# Minibinder substitutions against a bacterial type 11 methyltransferase

Target, bacterial methyltransferase type 11: MMKSLDLGCGAYPKNPFDADFLYGVDIRDDIDKNVKKSDLVTEALPFDDNYFDFVTAFDVIEHIPRIIYAPNRIYPFVNLMNEIYRVLKNGGKFLSHTPAYPYAEAFRDPTHVNIITNETFPLYFDDQNRLANMYGFNGSFRIESQQWYGPHLISILVKN

Starting minibinder, 63 residues: DDEEREEARDELAELLEELRAAGVEVYVTLDDTSADAISAPIRVLRWLRENDPDFAAYARQRR

Predicted starting complex, target first:
């Protein structure tokens, strides 16, 4: 039985992999839709290690700050990537859907604070280059695919 | 196997042609050529076509 988690899901968690059990996290909970309250910037995901076959983020990661001081310096995007890695099963997949460089859609929303490029995942969160390790990323993803859908970059990463 | 891989490649090519004909700009870069790796973007693109509230807006803008 496959389980999927949709991050920042709003009212309706998304299930593009058609998993048997669908979960969501958002800043507002919804027990009827299996949505737990979680602040993706400041909190760990409220799930056990190796729980999900899939984790999805639709138009969410562009809102996750790269660096904040609260009061000491932390790296919320790297921290979130660590949590995604932690809750995924080995062989599990993370799907990121985000407006990305060079499209205006990545920049124009005043709440977009994390601009992704097609190099972000392959250089920083991968199993070869691993550049985010210097910022505390402890995971290792294989980049399965990246694709453009209009102005959105869609990245599929596999937990090694 | 090789047959599954080729079927997935053909299916992806058809889907990309359909999306482009509808005015959606799509490109795919694959690191892994296994059938499973090719099938993942197919599933996701089909899901987006059926579920993305912006799909009709993309097609309209391309006219």

The site had two adjoining parts. The binder's strand and flanking loops formed backbone hydrogen bonds along the target from Glu144 to Gly150. Beside this, the binder's second helix rested on a largely nonpolar target surface that included Pro16, Phe17, Phe58, Leu95 and Ile154. Several binder side chains also gathered around target Tyr149.

All structures and binding effects here were computed, and only experiments could confirm them. Each round modified the best design so far, called the template.

## 1. Leu45Met

Computed binding was essentially unaltered by Leu45Met, so leucine stayed. In the second helix, methionine lay against target Gln147 and Tyr149 just as leucine had, consistent with their similar size and nonpolar character. The salt bridge from binder Asp36 to target Lys93 disappeared without an evident net cost.

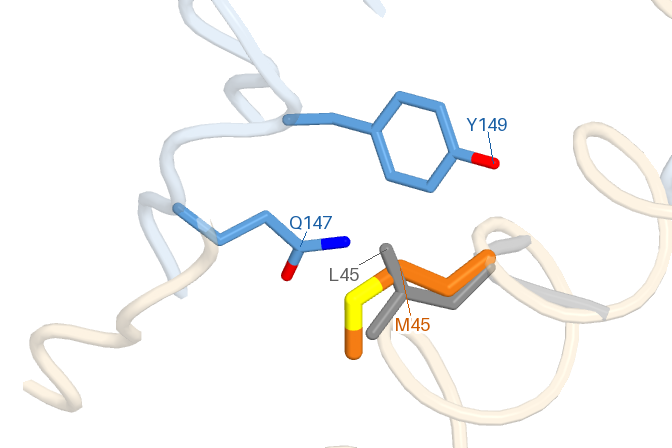
Leu45Met beside target Gln147 and Tyr149, with the old side chain in gray, the new one in orange and target residues in blue. The close-ups each come from a single predicted structure, whose polar contacts are dashed; the description keeps to bonds found in a majority of the models.

## 2. Ala40Thr

After Ala40Thr, the binder was predicted to bind tighter, and it became the template. Alanine in the second helix had only grazed target Lys93, Glu144 and Ile156. Threonine hydrogen-bonded to Lys93 and Glu144 and packed against Phe17 and Ile156. Its hydroxyl and methyl groups probably suited this border between charged and nonpolar surface, outweighing contacts lost by binder Val44 and Leu45.

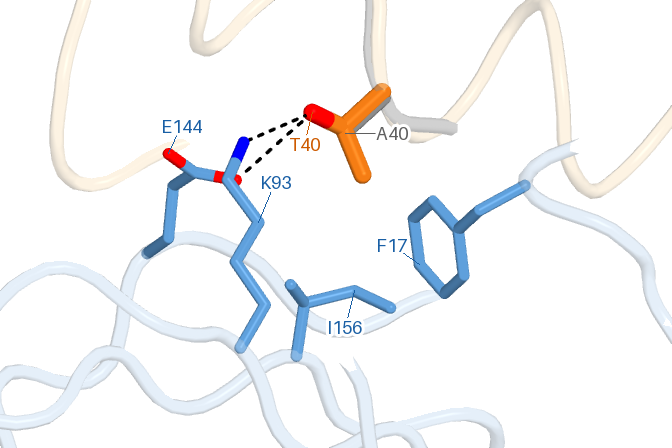
Ala40Thr among target Phe17, Lys93, Glu144 and Ile156.

## 3. Pro41Gln

The Pro41Gln variant was modelled to bind about as strongly as the template and was set aside. This second-helix position exchanged packing against target Gln147 for a hydrogen bond to Ser145. Binder Asp32 gained a backbone bond to target Glu144, but binder Thr40 lost its bond to that residue and its contact with target Ile156. The gains and losses may have cancelled.

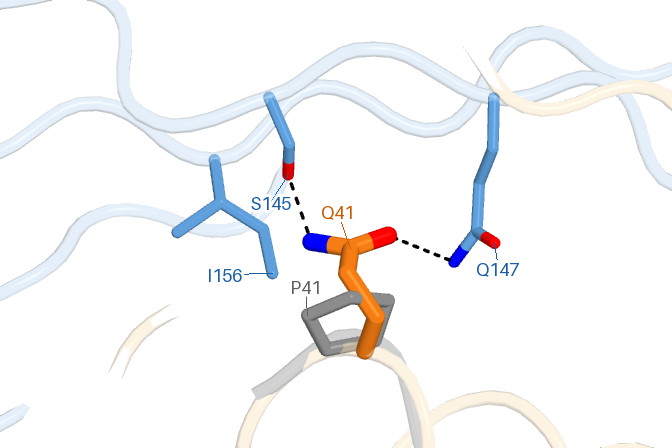
Pro41Gln near target Ser145, Gln147 and Ile156.

## 4. Leu48Trp and Phe55Tyr

Weaker binding was computed for Leu48Trp with Phe55Tyr, and neither was kept. Leu48 in the second helix had sat against target His97, Tyr149 and Ile154, while Phe55 in the third also met Tyr149. The variant could not be placed reliably on the target, leaving its new contacts unknown. Tryptophan may have been too bulky, but its effect could not be separated from that of the added tyrosine hydroxyl.

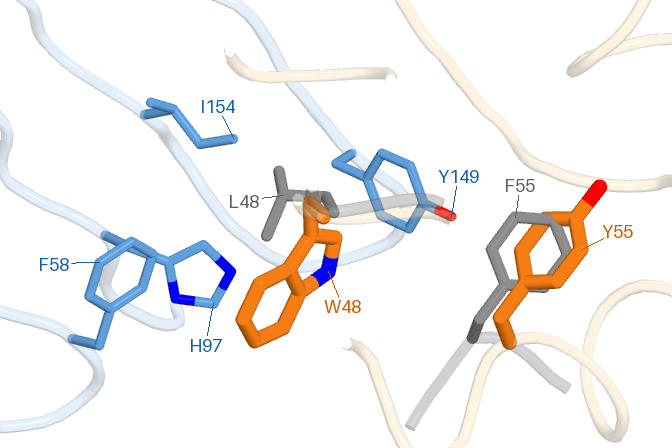
Leu48Trp and Phe55Tyr with target Phe58, His97, Tyr149 and Ile154.

## 5. Glu25Trp

After Glu25Trp, the binder was expected to bind as before, and the template stood. This loop residue kept its hydrogen bond to target Tyr103 and its backbone bond to Gly150. The indole added packing against target Trp148 and Gly150, but the extra contact brought no apparent benefit.

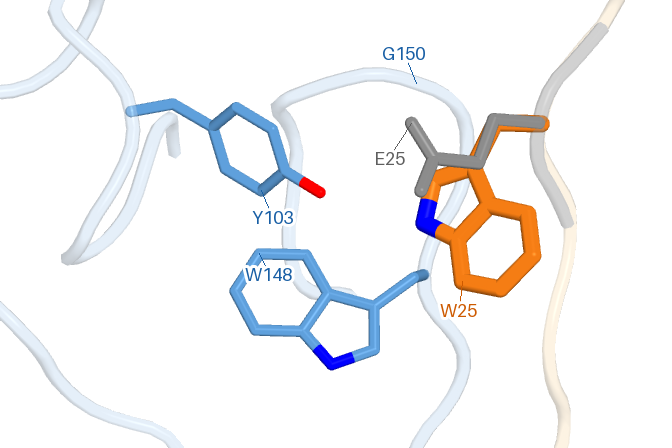
Glu25Trp beside target Tyr103, Trp148 and Gly150.

## 6. Asp36Tyr and Tyr58Gln

Evaluated together, Asp36Tyr and Tyr58Gln gave weaker predicted binding than the template and were dropped. Asp36 in the second helix had formed a salt bridge with target Lys93, and Tyr58 in the third had touched target Tyr149, Pro151 and His152. No dependable model of the new complex emerged. Losing either the charge or the aromatic packing could have contributed.

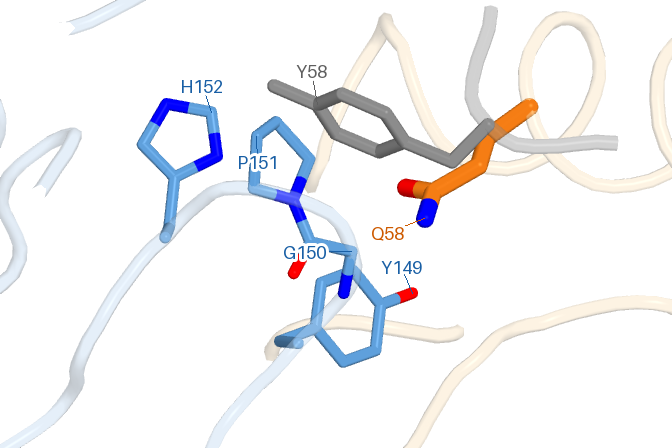
Tyr58Gln near target Tyr149, Gly150, Pro151 and His152.

## 7. Asp36Arg and Leu45Lys

Computed binding was far weaker for Asp36Arg with Leu45Lys, so the template remained. The variant's position on the target was uncertain, and only the old contacts offered clues. Arginine put a positive charge where aspartate had paired with target Lys93, while lysine put another where leucine had covered target Tyr149. Repulsion and the cost of burying a charge were both plausible causes.

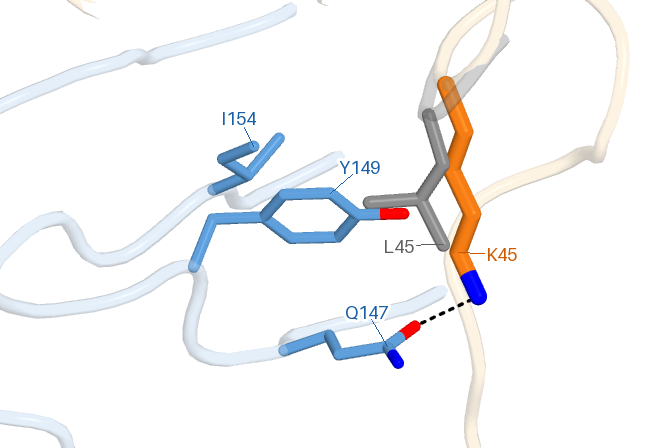
Leu45Lys with target Gln147, Tyr149 and Ile154.

## 8. Asp31Tyr

After Asp31Tyr, the binder was predicted to bind far tighter, and the substitution was carried forward. Aspartate, in the loop just beyond the strand, had offered only a backbone hydrogen bond to target Glu144. Tyrosine preserved that bond, lay across target Pro122 and the stretch from Ile143 to Gln146, and hydrogen-bonded to Gln146.

Binder Asp32 also gained packing and a backbone bond with target Glu144. The ring probably anchored this end of the strand by covering surface that the short, charged aspartate had left unused.

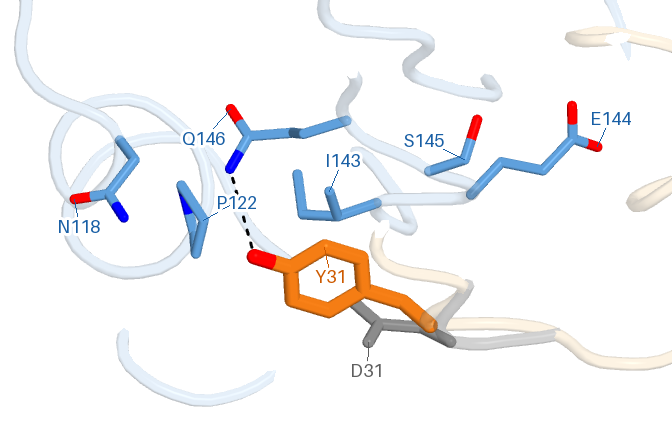
Asp31Tyr with target Asn118, Pro122 and Ile143 through Gln146.

## 9. Ala37Glu and Phe55Asn

The variant carrying Ala37Glu and Phe55Asn was modelled to bind far more weakly than the template and was discarded. Glu37 in the second helix formed a salt bridge with target Arg142, but brought a like charge close to Glu144, which alanine had simply rested against. Binder Asp32 lost its hold on Glu144, and Asn55 did not maintain phenylalanine's contact with target Tyr149. Charge crowding, lost aromatic packing or both may have outweighed the new bridge.

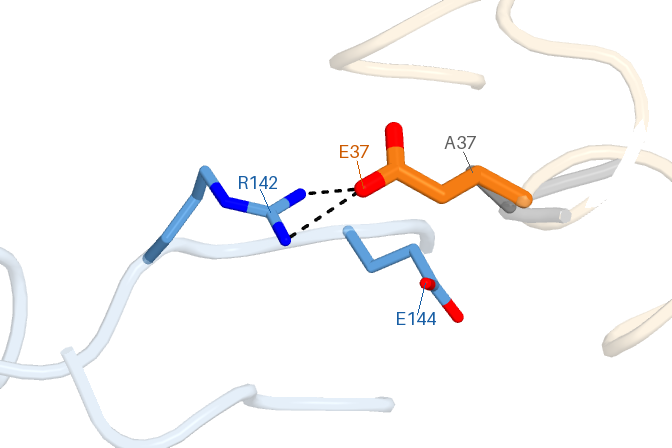
Ala37Glu beside target Arg142 and Glu144.

## 10. Ala37Asn and Val44Ala

Much weaker binding was computed for Ala37Asn with Val44Ala, and neither was retained. Asn37 still touched target Glu144, although binder Asp32 stopped packing there. Val44 had reached from the second helix to target Phe17 and Leu95, whereas alanine only brushed Leu95 and Gln147. An underfilled hydrophobic patch was a reasonable explanation, though Val44Ala was not tested alone.

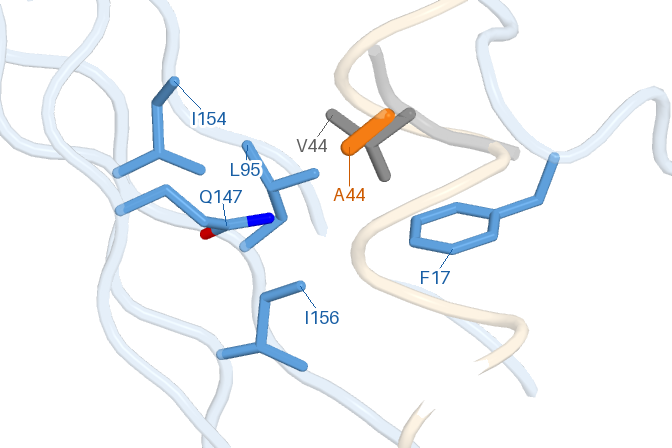
Val44Ala among target Phe17, Leu95, Gln147, Ile154 and Ile156.

## 11. Tyr27Ser and Pro41Ala

After Tyr27Ser and Pro41Ala, the binder was expected to bind tighter, and both entered the template. Serine kept the strand's backbone bond to target Trp148 but gave up tyrosine's packing on it. Ala41 scarcely reached target Gln147, where proline had rested.

Elsewhere, binder Leu19 and Leu45 gained contacts with target Tyr149 and Gln147, respectively, while binder Thr40, Phe55 and Tyr58 lost interactions. These contacts did not readily explain the gain. Alanine generally suits helices better than proline, but neither substitution could be credited separately.

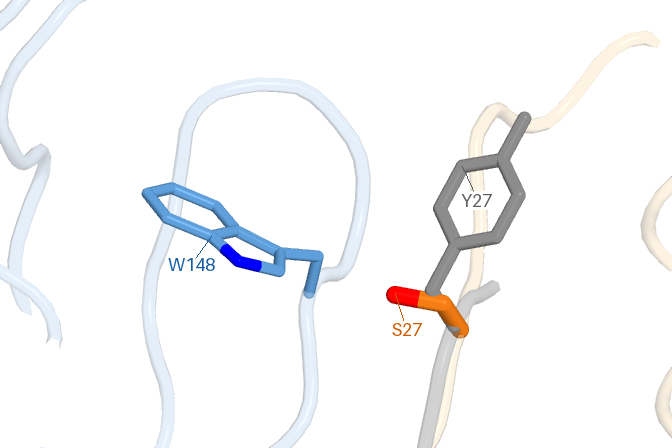
Tyr27Ser beside target Trp148.

## 12. Ser27Trp and Val44Met

Evaluated as a pair, Ser27Trp and Val44Met gave weaker predicted binding than the template and were rejected. Tryptophan restored side-chain packing against target Trp148. Methionine kept valine's contacts with target Phe17 and Leu95 and extended to Pro16, while binder Arg43 lost touch with Phe17. The longer side chain may have crowded the helix face, although the added contacts left the cause unclear.

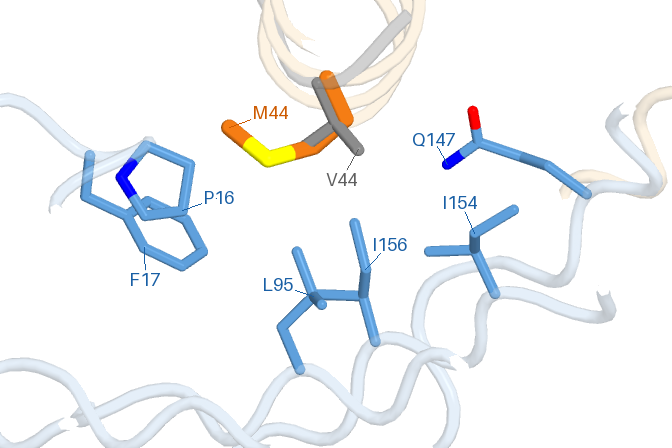
Val44Met with target Pro16, Phe17, Leu95, Gln147, Ile154 and Ile156.

## 13. Val24Phe and Leu45Thr

Computed binding weakened with Val24Phe and Leu45Thr, leaving the template unchanged. Valine in the loop before the strand had leaned on target Tyr149, but phenylalanine found no lasting contact. Thr45 replaced leucine's packing against target Gln147 with a hydrogen bond. The binder residues around Tyr149 rearranged, and binder Thr40 lost target Ile156. Either substitution may have disturbed the nonpolar fit.

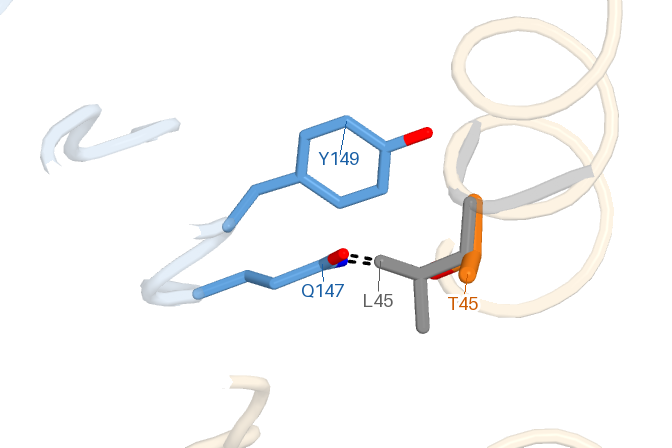
Leu45Thr beside target Gln147 and Tyr149.

## 14. Asp36Glu

After Asp36Glu, the binder was predicted to bind much as before, so aspartate stayed. Glutamate preserved the salt bridge to target Lys93 and no longer placed its charge close to target Glu144. Relieving that possible repulsion seemed to matter little.

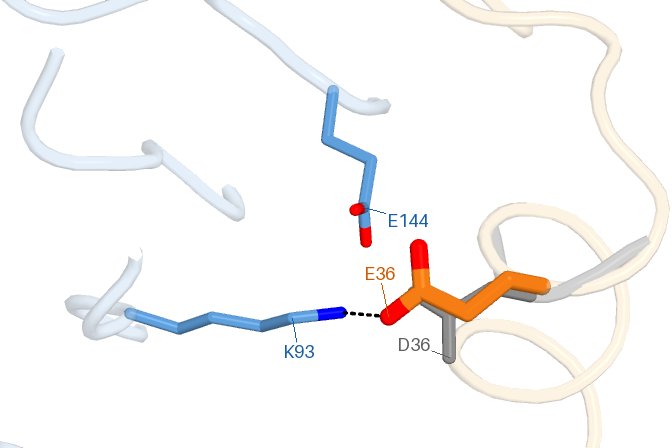
Asp36Glu near target Lys93 and Glu144.

## 15. Glu25His

The Glu25His variant was modelled to bind about as strongly as the template and was not adopted. Like tryptophan earlier, histidine retained the bonds to target Tyr103 and Gly150 and added packing against Trp148 and Gly150. Binder Asp54 also came near the similarly charged target Asp59, with no clear net effect.

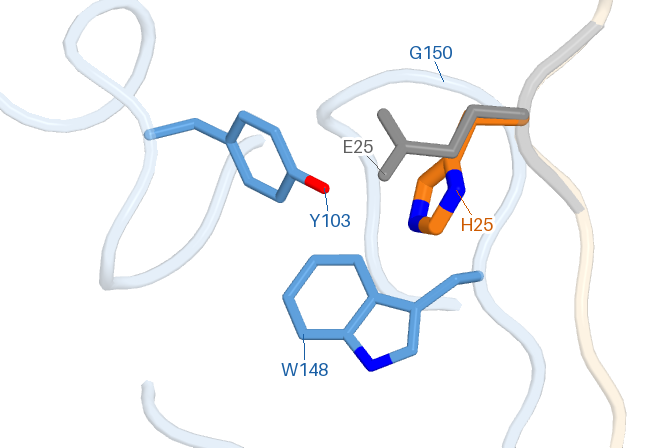
Glu25His with target Tyr103, Trp148 and Gly150.

## 16. Glu25Pro

Essentially unaltered binding was computed for Glu25Pro, and glutamate remained. Proline lost the hydrogen bond to target Tyr103 but packed against Gly150 and kept the backbone bond to it. Every residue tried here shared that backbone bond, suggesting that side-chain identity was secondary.

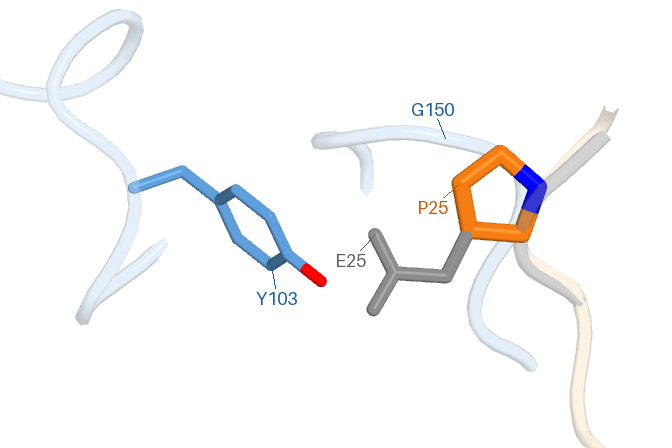
Glu25Pro beside target Tyr103 and Gly150.

## 17. Leu30Tyr

After Leu30Tyr, the binder was expected to bind far more loosely, so leucine was retained. This strand residue had only skimmed target Glu144 and Ser145, and tyrosine hardly touched Glu144. Binder Val26, Arg49 and Phe55 even gained contacts with target Tyr149, so the interface did not account for the decline. A disturbance of the binder's own fold was one possibility.

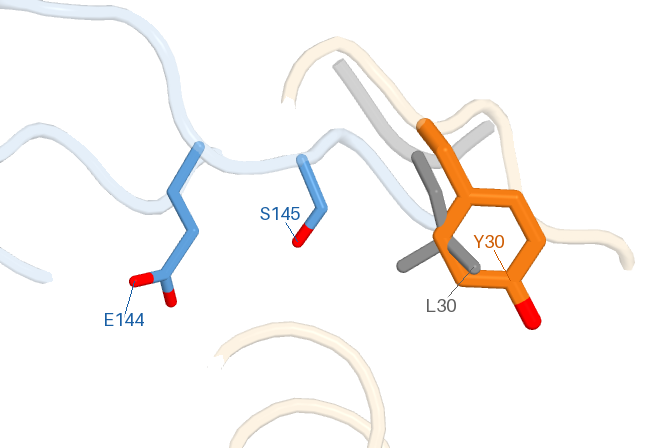
Leu30Tyr near target Glu144 and Ser145.

## The final design and what the target favored

The best design came from round 11 and combined Tyr27Ser, Asp31Tyr, Ala40Thr and Pro41Ala. Its predicted binding was far stronger than that of the starting design, and its interface was modelled with confidence.

Final sequence: DDEEREEARDELAELLEELRAAGVEVSVTLYDTSADAISTAIRVLRWLRENDPDFAAYARQRR

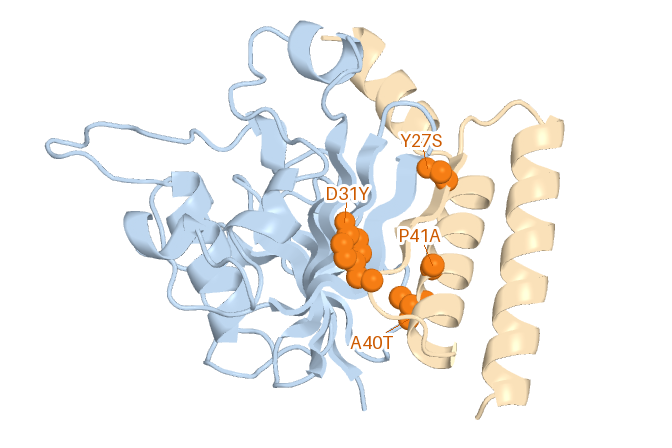
The final complex, with the target in pale blue, the binder in pale orange and side chains that differ from the start as orange spheres.

The predictions favored a binder whose backbone paired with target Glu144, Gln146, Trp148 and Gly150. The clearest side-chain gains came from tyrosine at binder position 31, covering the surface by target Pro122, and threonine at position 40, meeting both target Lys93 and Ile156. Acidic residues at binder positions 32 and 36 paired with target Arg142 and Lys93, and either acid served at 36.

On the binder's second helix, the favored design kept Val44, Leu45, Trp47 and Leu48 as a hydrophobic face, with methionine tolerated at 45. Binder Leu19 and Val24 helped cover target Tyr149. Small residues were favored jointly at binder positions 27 and 41, while position 25 accepted varied side chains.

The predictions argued directly against tyrosine at binder position 30. The other warnings came only from paired substitutions and were less certain: positive charge at 36 or 45, tyrosine at 36, larger polar residues at 37, smaller or longer residues at 44, threonine at 45, extra bulk at 24, 27 or 48, and replacement of binder Phe55 or Tyr58.